Q: The target is 2-amino-4-hydroxy-6-hydroxymethyldihydropteridine pyrophosphokinase from Bacteroidaceae: MKTKHRCIICLGSNTESEHHMNWAEEILSDLFPKMRWGEIVETAPEGTETTTSYLNRAAVVETDMGFEDIKILFKDIERKCGRTPEGKQKGIIPLDIDLLVFDMEVIKPADMEKNYVKQALNTLSEQADYTSFTYPSRV

The starting binder is a nanobody: QLQLVESGGGLVQAGGSMRLSCAASGFTSDYAMGWHRQAPGKQRELVAKIFLSATNYDDSVKGRFTISRDNTKNTVYLQMNSLKVEDTAVYYCAAGEKVNLDNADYWGQGTQVTVSS

Predicted structure:
Amino acid sequence: MKTKHRCIICLGSNTESEHHMNWAEEILSDLFPKMRWGEIVETAPEGTETTTSYLNRAAVVETDMGFEDIKILFKDIERKCGRTPEGKQKGIIPLDIDLLVFDMEVIKPADMEKNYVKQALNTLSEQADYTSFTYPSRV
Amino acid sequence: QLQLVESGGGLVQAGGSMRLSCAASGFTSDYAMGWHRQAPGKQRELVAKIFLSATNYDDSVKGRFTISRDNTKNTVYLQMNSLKVEDTAVYYCAAGEKVNLDNADYWGQGTQVTVSS
Repeated sequence: MKTKHRCIICLGSNTESEHHMNWAEEILSDLFPKMRWGEIVETAPEGTETTTSYLNRAAVVETDMGFEDIKILFKDIERKCGRTPEGKQKGIIPLDIDLLVFDMEVIKPADMEKNYVKQALNTLSEQADYTSFTYPSRV
Repeated sequence: QLQLVESGGGLVQAGGSMRLSCAASGFTSDYAMGWHRQAPGKQRELVAKIFLSATNYDDSVKGRFTISRDNTKNTVYLQMNSLKVEDTAVYYCAAGEKVNLDNADYWGQGTQVTVSS
């Protein structure tokens, strides 16, 4: 009997962003039929002096995939969308799929404080419980 | 040319194992690949699907069947363990440009799997 996991993710794109966000929604929704999607929001990246804006979208995923397997899947999807290290260095992000929370454990605590993440998370219809997430204690 | 050719079917005793192969000539890694089965008098049903590193299974086979893909050989496998009489069916390899394989674009001819008690 496989253990069920609940994950919170945030998608981002700043290049052909409507196309890439729609493409990602189709793929992920078919792979994870019980996904719950937030709304697409347009945001500026935090911590940079850039004029490029992002489309972002949060979602809740239910899966029996383990933590490492789902990370690998997301990286593969990003690559098929055209993400490269060279593009990232130039600020070109066709698709970014960030795993924020896995089984109530915050994976990227710094990202949870970013305004665009907060905006995207606020669009989830049942996000009231995210304040009970377990953060890494330190180090 | 895009072709799907199944092999590996046959007769097996209940509790046994069998591995089906699907030669998927011409299919790139971008295609979703899967296995359907159709038992006598029943509708064809999706058994297993693979897209990239993601796999999906029908609940009736979870823990017993494993789908895998070898892109260097252009082959999709279905490893079937702990076989039951109700697994008796014609098994079809399927492929699609979309990840949803309910109405797959490409189908093989099928291979018979018969599980005897």

How does it sit on the target?

A: It lies against two helical stretches. With each chain numbered sequentially, the binder's Phe51, Leu52, Ala54 and Val99 cover a patch around target Leu31 and Leu73. Salt bridges join binder Asp30 to target Lys80, and binder Lys49 to the target's own Asp30, which also hydrogen-bonds to binder Asn100. Binder Asn56 bonds to the backbone of target Leu31. All structures and effects here are computed predictions, not measurements.

Q: What does the first round, S29W in CDR1, do?

A: Predicted affinity rises, and this becomes the template, the design that further swaps build on. Serine has no steady contact, whereas tryptophan rests against target Arg79 and Lys80, whose long side chains probably suit a broad ring. Binder Asp30 gains a backbone hydrogen bond, while binder Asn100 loses one.

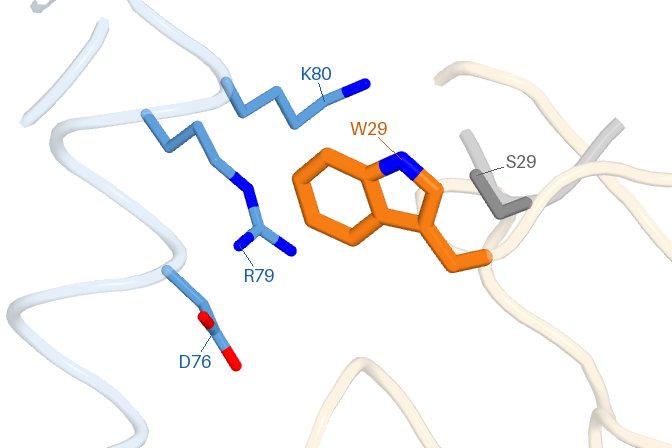
S29W, with the old side chain gray, the new one orange, and target Asp76, Arg79 and Lys80 blue. Each close-up shows one of several predicted models, with close polar atoms joined by dashes; the description keeps to bonds found in a majority of the models.

Q: And L52F in CDR2?

A: It is predicted to be highly advantageous and joins the template. Phenylalanine keeps leucine's contacts with target Leu73, Asp76 and Ile77 and also reaches Lys80, so the ring seems to cover this helix face more fully.

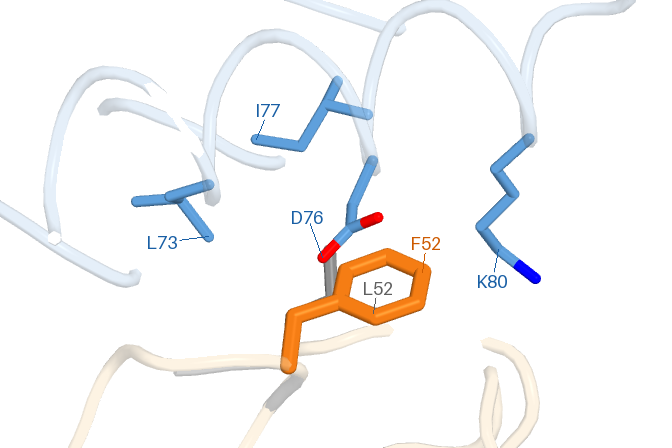
L52F beside target Leu73, Asp76, Ile77 and Lys80.

Q: What about K49N, also in CDR2?

A: Predicted affinity falls sharply, so lysine stays. Short, neutral asparagine loses the salt bridge to target Asp30, and binder Asn100 loses its hydrogen bond there too. A new bridge from binder Lys98 to target Glu26 apparently cannot compensate.

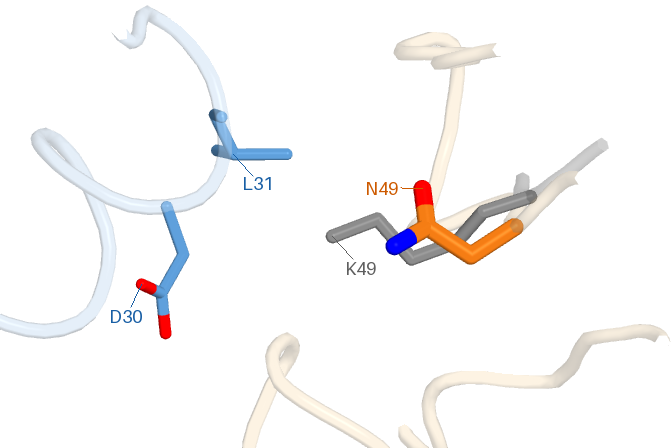
K49N with target Asp30 and Leu31.

Q: How does D30Y in the binder's CDR1 fare?

A: By the model, it is far less likely to bind, and it is dropped. The aspartate holds target Lys80 through a salt bridge, packing and a backbone hydrogen bond. The tyrosine variant cannot be placed reliably, so the missing charge is only a plausible cause.

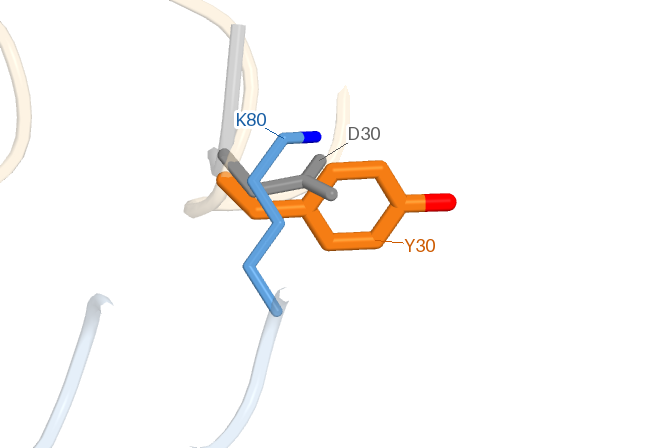
D30Y next to target Lys80.

Q: What happens with V99A in CDR3?

A: The swap is predicted to be very damaging, and valine remains. Both residues touch target Ile27, Asp30 and Leu31, and binder Glu97 and Lys98 even gain polar contacts. The contacts alone don't explain the loss, though alanine may fill the space too loosely.

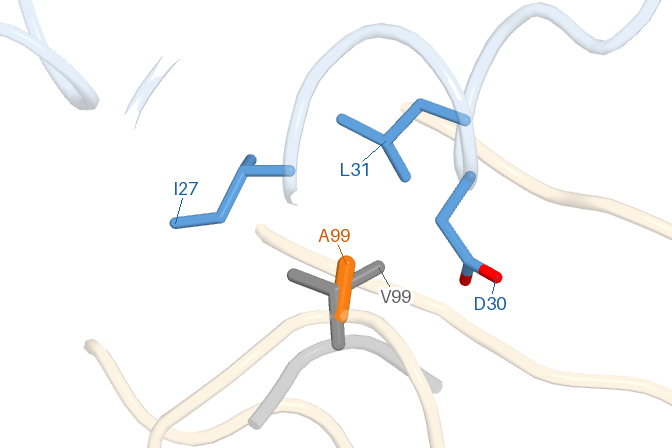
V99A among target Ile27, Asp30 and Leu31.

Q: And S53A in CDR2?

A: Predicted affinity falls, leaving the template unchanged. Serine hydrogen-bonds to the backbone of target Asp69, while alanine, lacking the hydroxyl, only grazes target Met65, Asp69 and Leu73. That bond probably matters.

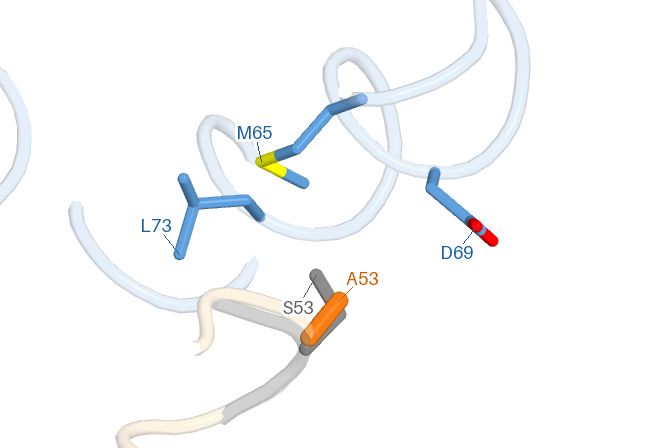
S53A near target Met65, Asp69 and Leu73.

Q: What does S53E do at the same spot?

A: It is predicted to be damaging and is not kept. Glutamate trades the bond to target Asp69 for one to the Leu73 backbone and lies against Ile72 and Leu73. It also brings negative charge close to target Asp76, and repulsion may outweigh the added contacts.

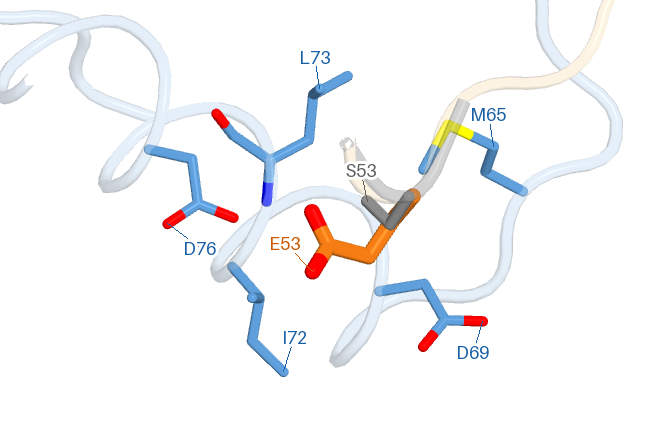
S53E with target Asp69, Ile72, Leu73 and Asp76.

Q: How does the round with F51Y in CDR2 go?

A: The swap is predicted to be tolerated, with no clear gain, so phenylalanine stays. Both rings touch target Leu31. Tyrosine adds target Ile27 and replaces packing against Lys80 with a hydrogen bond, seemingly an even trade.

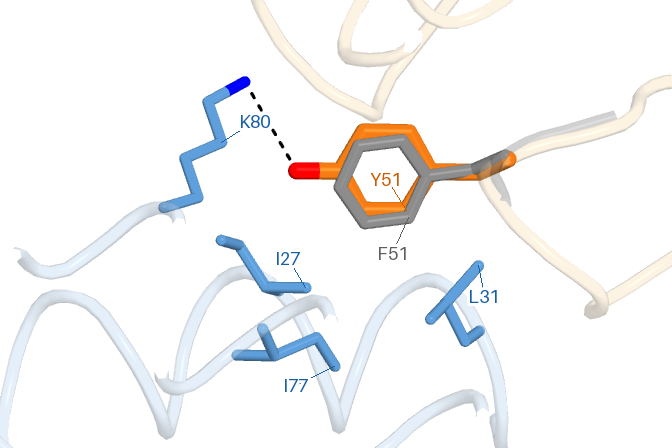
F51Y amid target Ile27, Leu31, Ile77 and Lys80.

Q: What about its neighbor, with F52R?

A: Binding becomes much less likely, by the model, and the template keeps Phe52. No dependable pose emerges for arginine. The ring lies across target Leu73, Asp76, Ile77 and Lys80, and a flexible, charged side chain presumably suits the greasy part of that surface poorly.

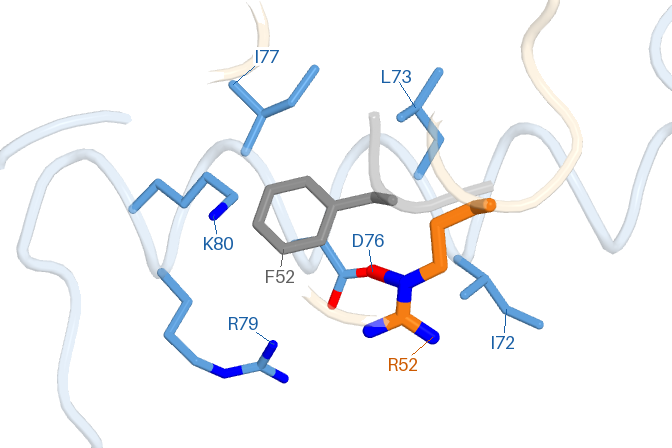
F52R alongside target Leu73, Asp76, Ile77 and Lys80.

Q: And A54M, further along CDR2?

A: Predicted affinity falls steeply, so alanine is retained. Its methyl group nestles against target Leu31 and Leu73. Methionine may be too long for that space, although its pose is too uncertain to show this.

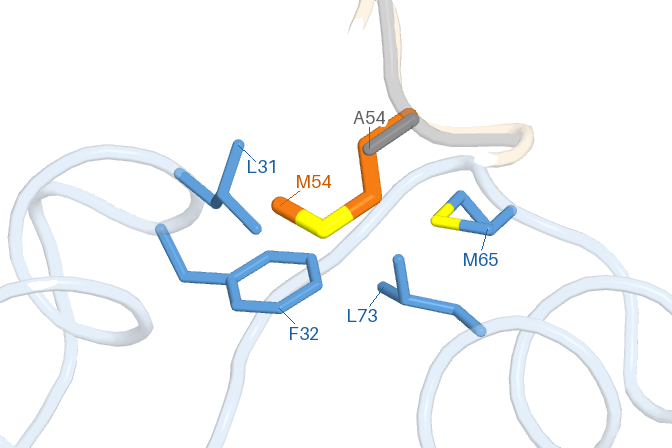
A54M laid onto the earlier design's pose, with target Leu31, Phe32, Met65 and Leu73.

Q: Back in CDR3, what does V99L do?

A: It is predicted to be strongly damaging and is set aside. Leucine meets target Ile27, Asp30 and Leu31 as valine does, but binder Asn100 loses its hydrogen bond to target Asp30. The longer side chain may nudge the loop out of position.

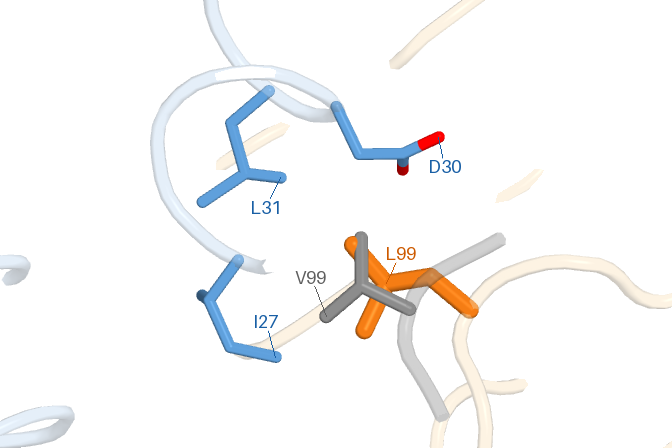
V99L beside target Ile27, Asp30 and Leu31.

Q: How about S53N in CDR2?

A: This design is more likely to bind, by the model, and becomes the template. Asparagine preserves serine's bond to the backbone of target Asp69 and adds packing against Leu73. It appears to offer extra reach without glutamate's charge, along with the hydrogen bonding that alanine lacks.

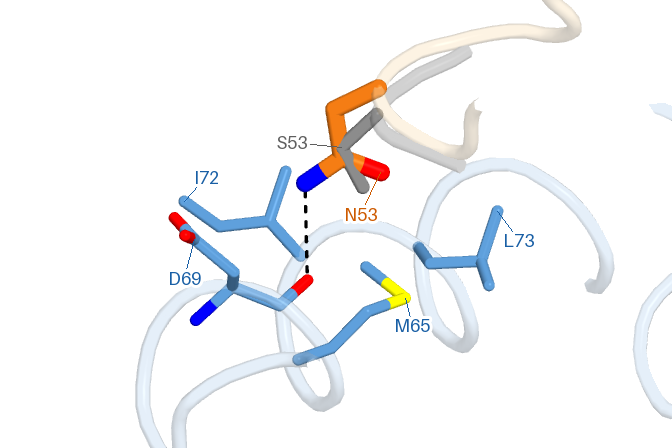
S53N near target Met65, Asp69, Ile72 and Leu73.

Q: What comes of W29A in CDR1?

A: Predicted affinity holds about level, and Trp29 stays. In this template the tryptophan only brushes target Asp76, and alanine makes no lasting contact. The ring's earlier packing against target Arg79 and Lys80 is already gone, which may be why removing it costs so little.

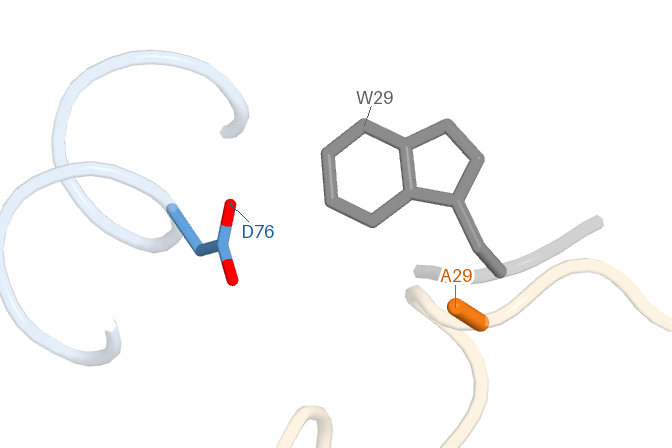
W29A with target Asp76.

Q: And N53D in CDR2?

A: The model makes it far less likely to bind, so Asn53 remains. Asparagine engages target Asp69 and Leu73, whereas the aspartate variant has no trustworthy placement. Though similar in shape, aspartate's side chain cannot donate a hydrogen bond, and its charge is probably unwelcome near target Asp69 and Asp76.

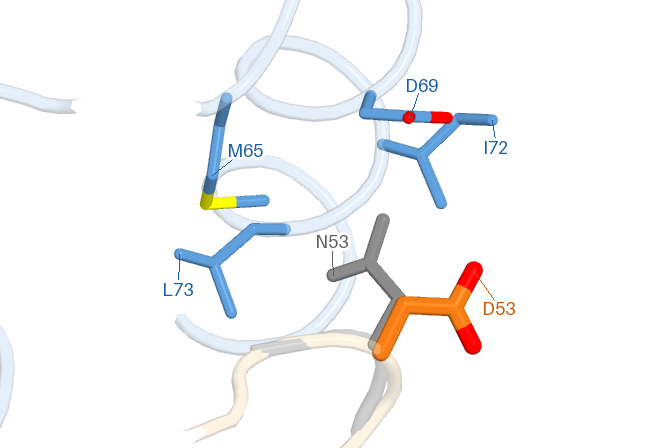
N53D overlaid on the earlier design's pose, with target Met65, Asp69, Ile72 and Leu73.

Q: What does F52Y do in that loop?

A: Predicted affinity falls a long way, and the swap is discarded. Phenylalanine spans target Leu73, Asp76, Ile77 and Lys80, but the tyrosine variant's position is unresolved. The added hydroxyl may lack room or a bonding partner.

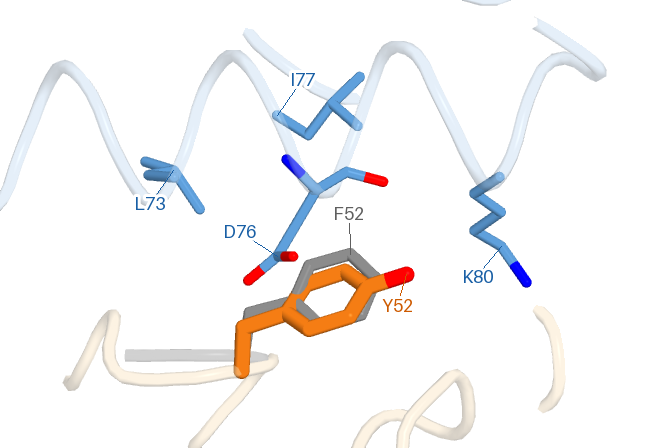
F52Y placed on the earlier design's pose, with target Leu73, Asp76, Ile77 and Lys80.

Q: How does V99W in CDR3 turn out?

A: It is predicted to be severely damaging, so valine is kept. Tryptophan touches target Asp30 and Leu31 and makes a backbone hydrogen bond to the former, but loses Ile27. Binder Asn56 and Asn100 lose their hydrogen bonds, and binder Ala54 leaves target Leu73, suggesting that the bulk shifts the wider interface.

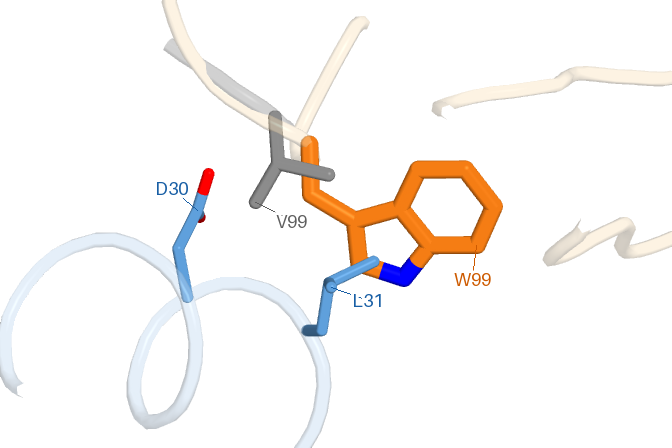
V99W with target Asp30 and Leu31, the old binder laid onto the new pose.

Q: And E97Q, also in CDR3?

A: It is predicted to be tolerated, with little change, and is not adopted. Glutamate only skims target Lys80, while glutamine hydrogen-bonds to it. Binder Phe51 gains contact with target Ile77 as binder Asn53 loses target Leu73, so the changes may cancel.

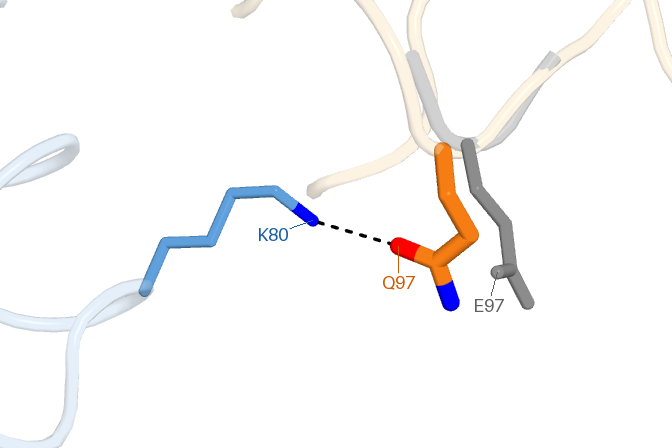
E97Q next to target Lys80.

Q: Which design is best overall?

A: The one carrying S29W/L52F/S53N, which has a confidently modelled interface and is predicted to be far more likely to bind than the start: QLQLVESGGGLVQAGGSMRLSCAASGFTWDYAMGWHRQAPGKQRELVAKIFFNATNYDDSVKGRFTISRDNTKNTVYLQMNSLKVEDTAVYYCAAGEKVNLDNADYWGQGTQVTVSS

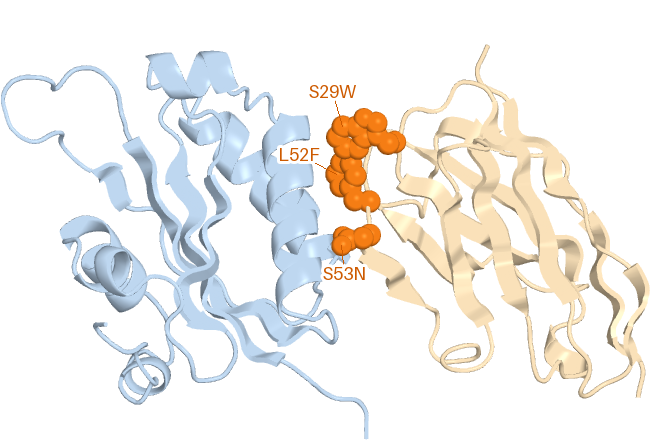
The whole final complex, with the target pale blue, the binder pale orange, and the S29W/L52F/S53N side chains as orange spheres.

Q: What does this target want from a binder?

A: The predictions favor a closely fitted hydrophobic center: binder Phe52 across target Leu73 and Ile77, phenylalanine or tyrosine at binder position 51, and the binder's small Ala54 and compact, branched Val99 against target Leu31.

Around it, they favor salt bridges from binder Asp30 to target Lys80 and from binder Lys49 to target Asp30, with the hydrogen bonds of binder Asn56 and Asn100 intact. Binder position 53 does best with neutral asparagine bonding to the backbone of target Asp69. Binder positions 29 and 97 look more forgiving once the rest is in place.

On the binder, they argue against removing either salt bridge, putting negative charge at 53, adding a charge or hydroxyl at 52, enlarging 54, or making 99 either smaller or larger than valine.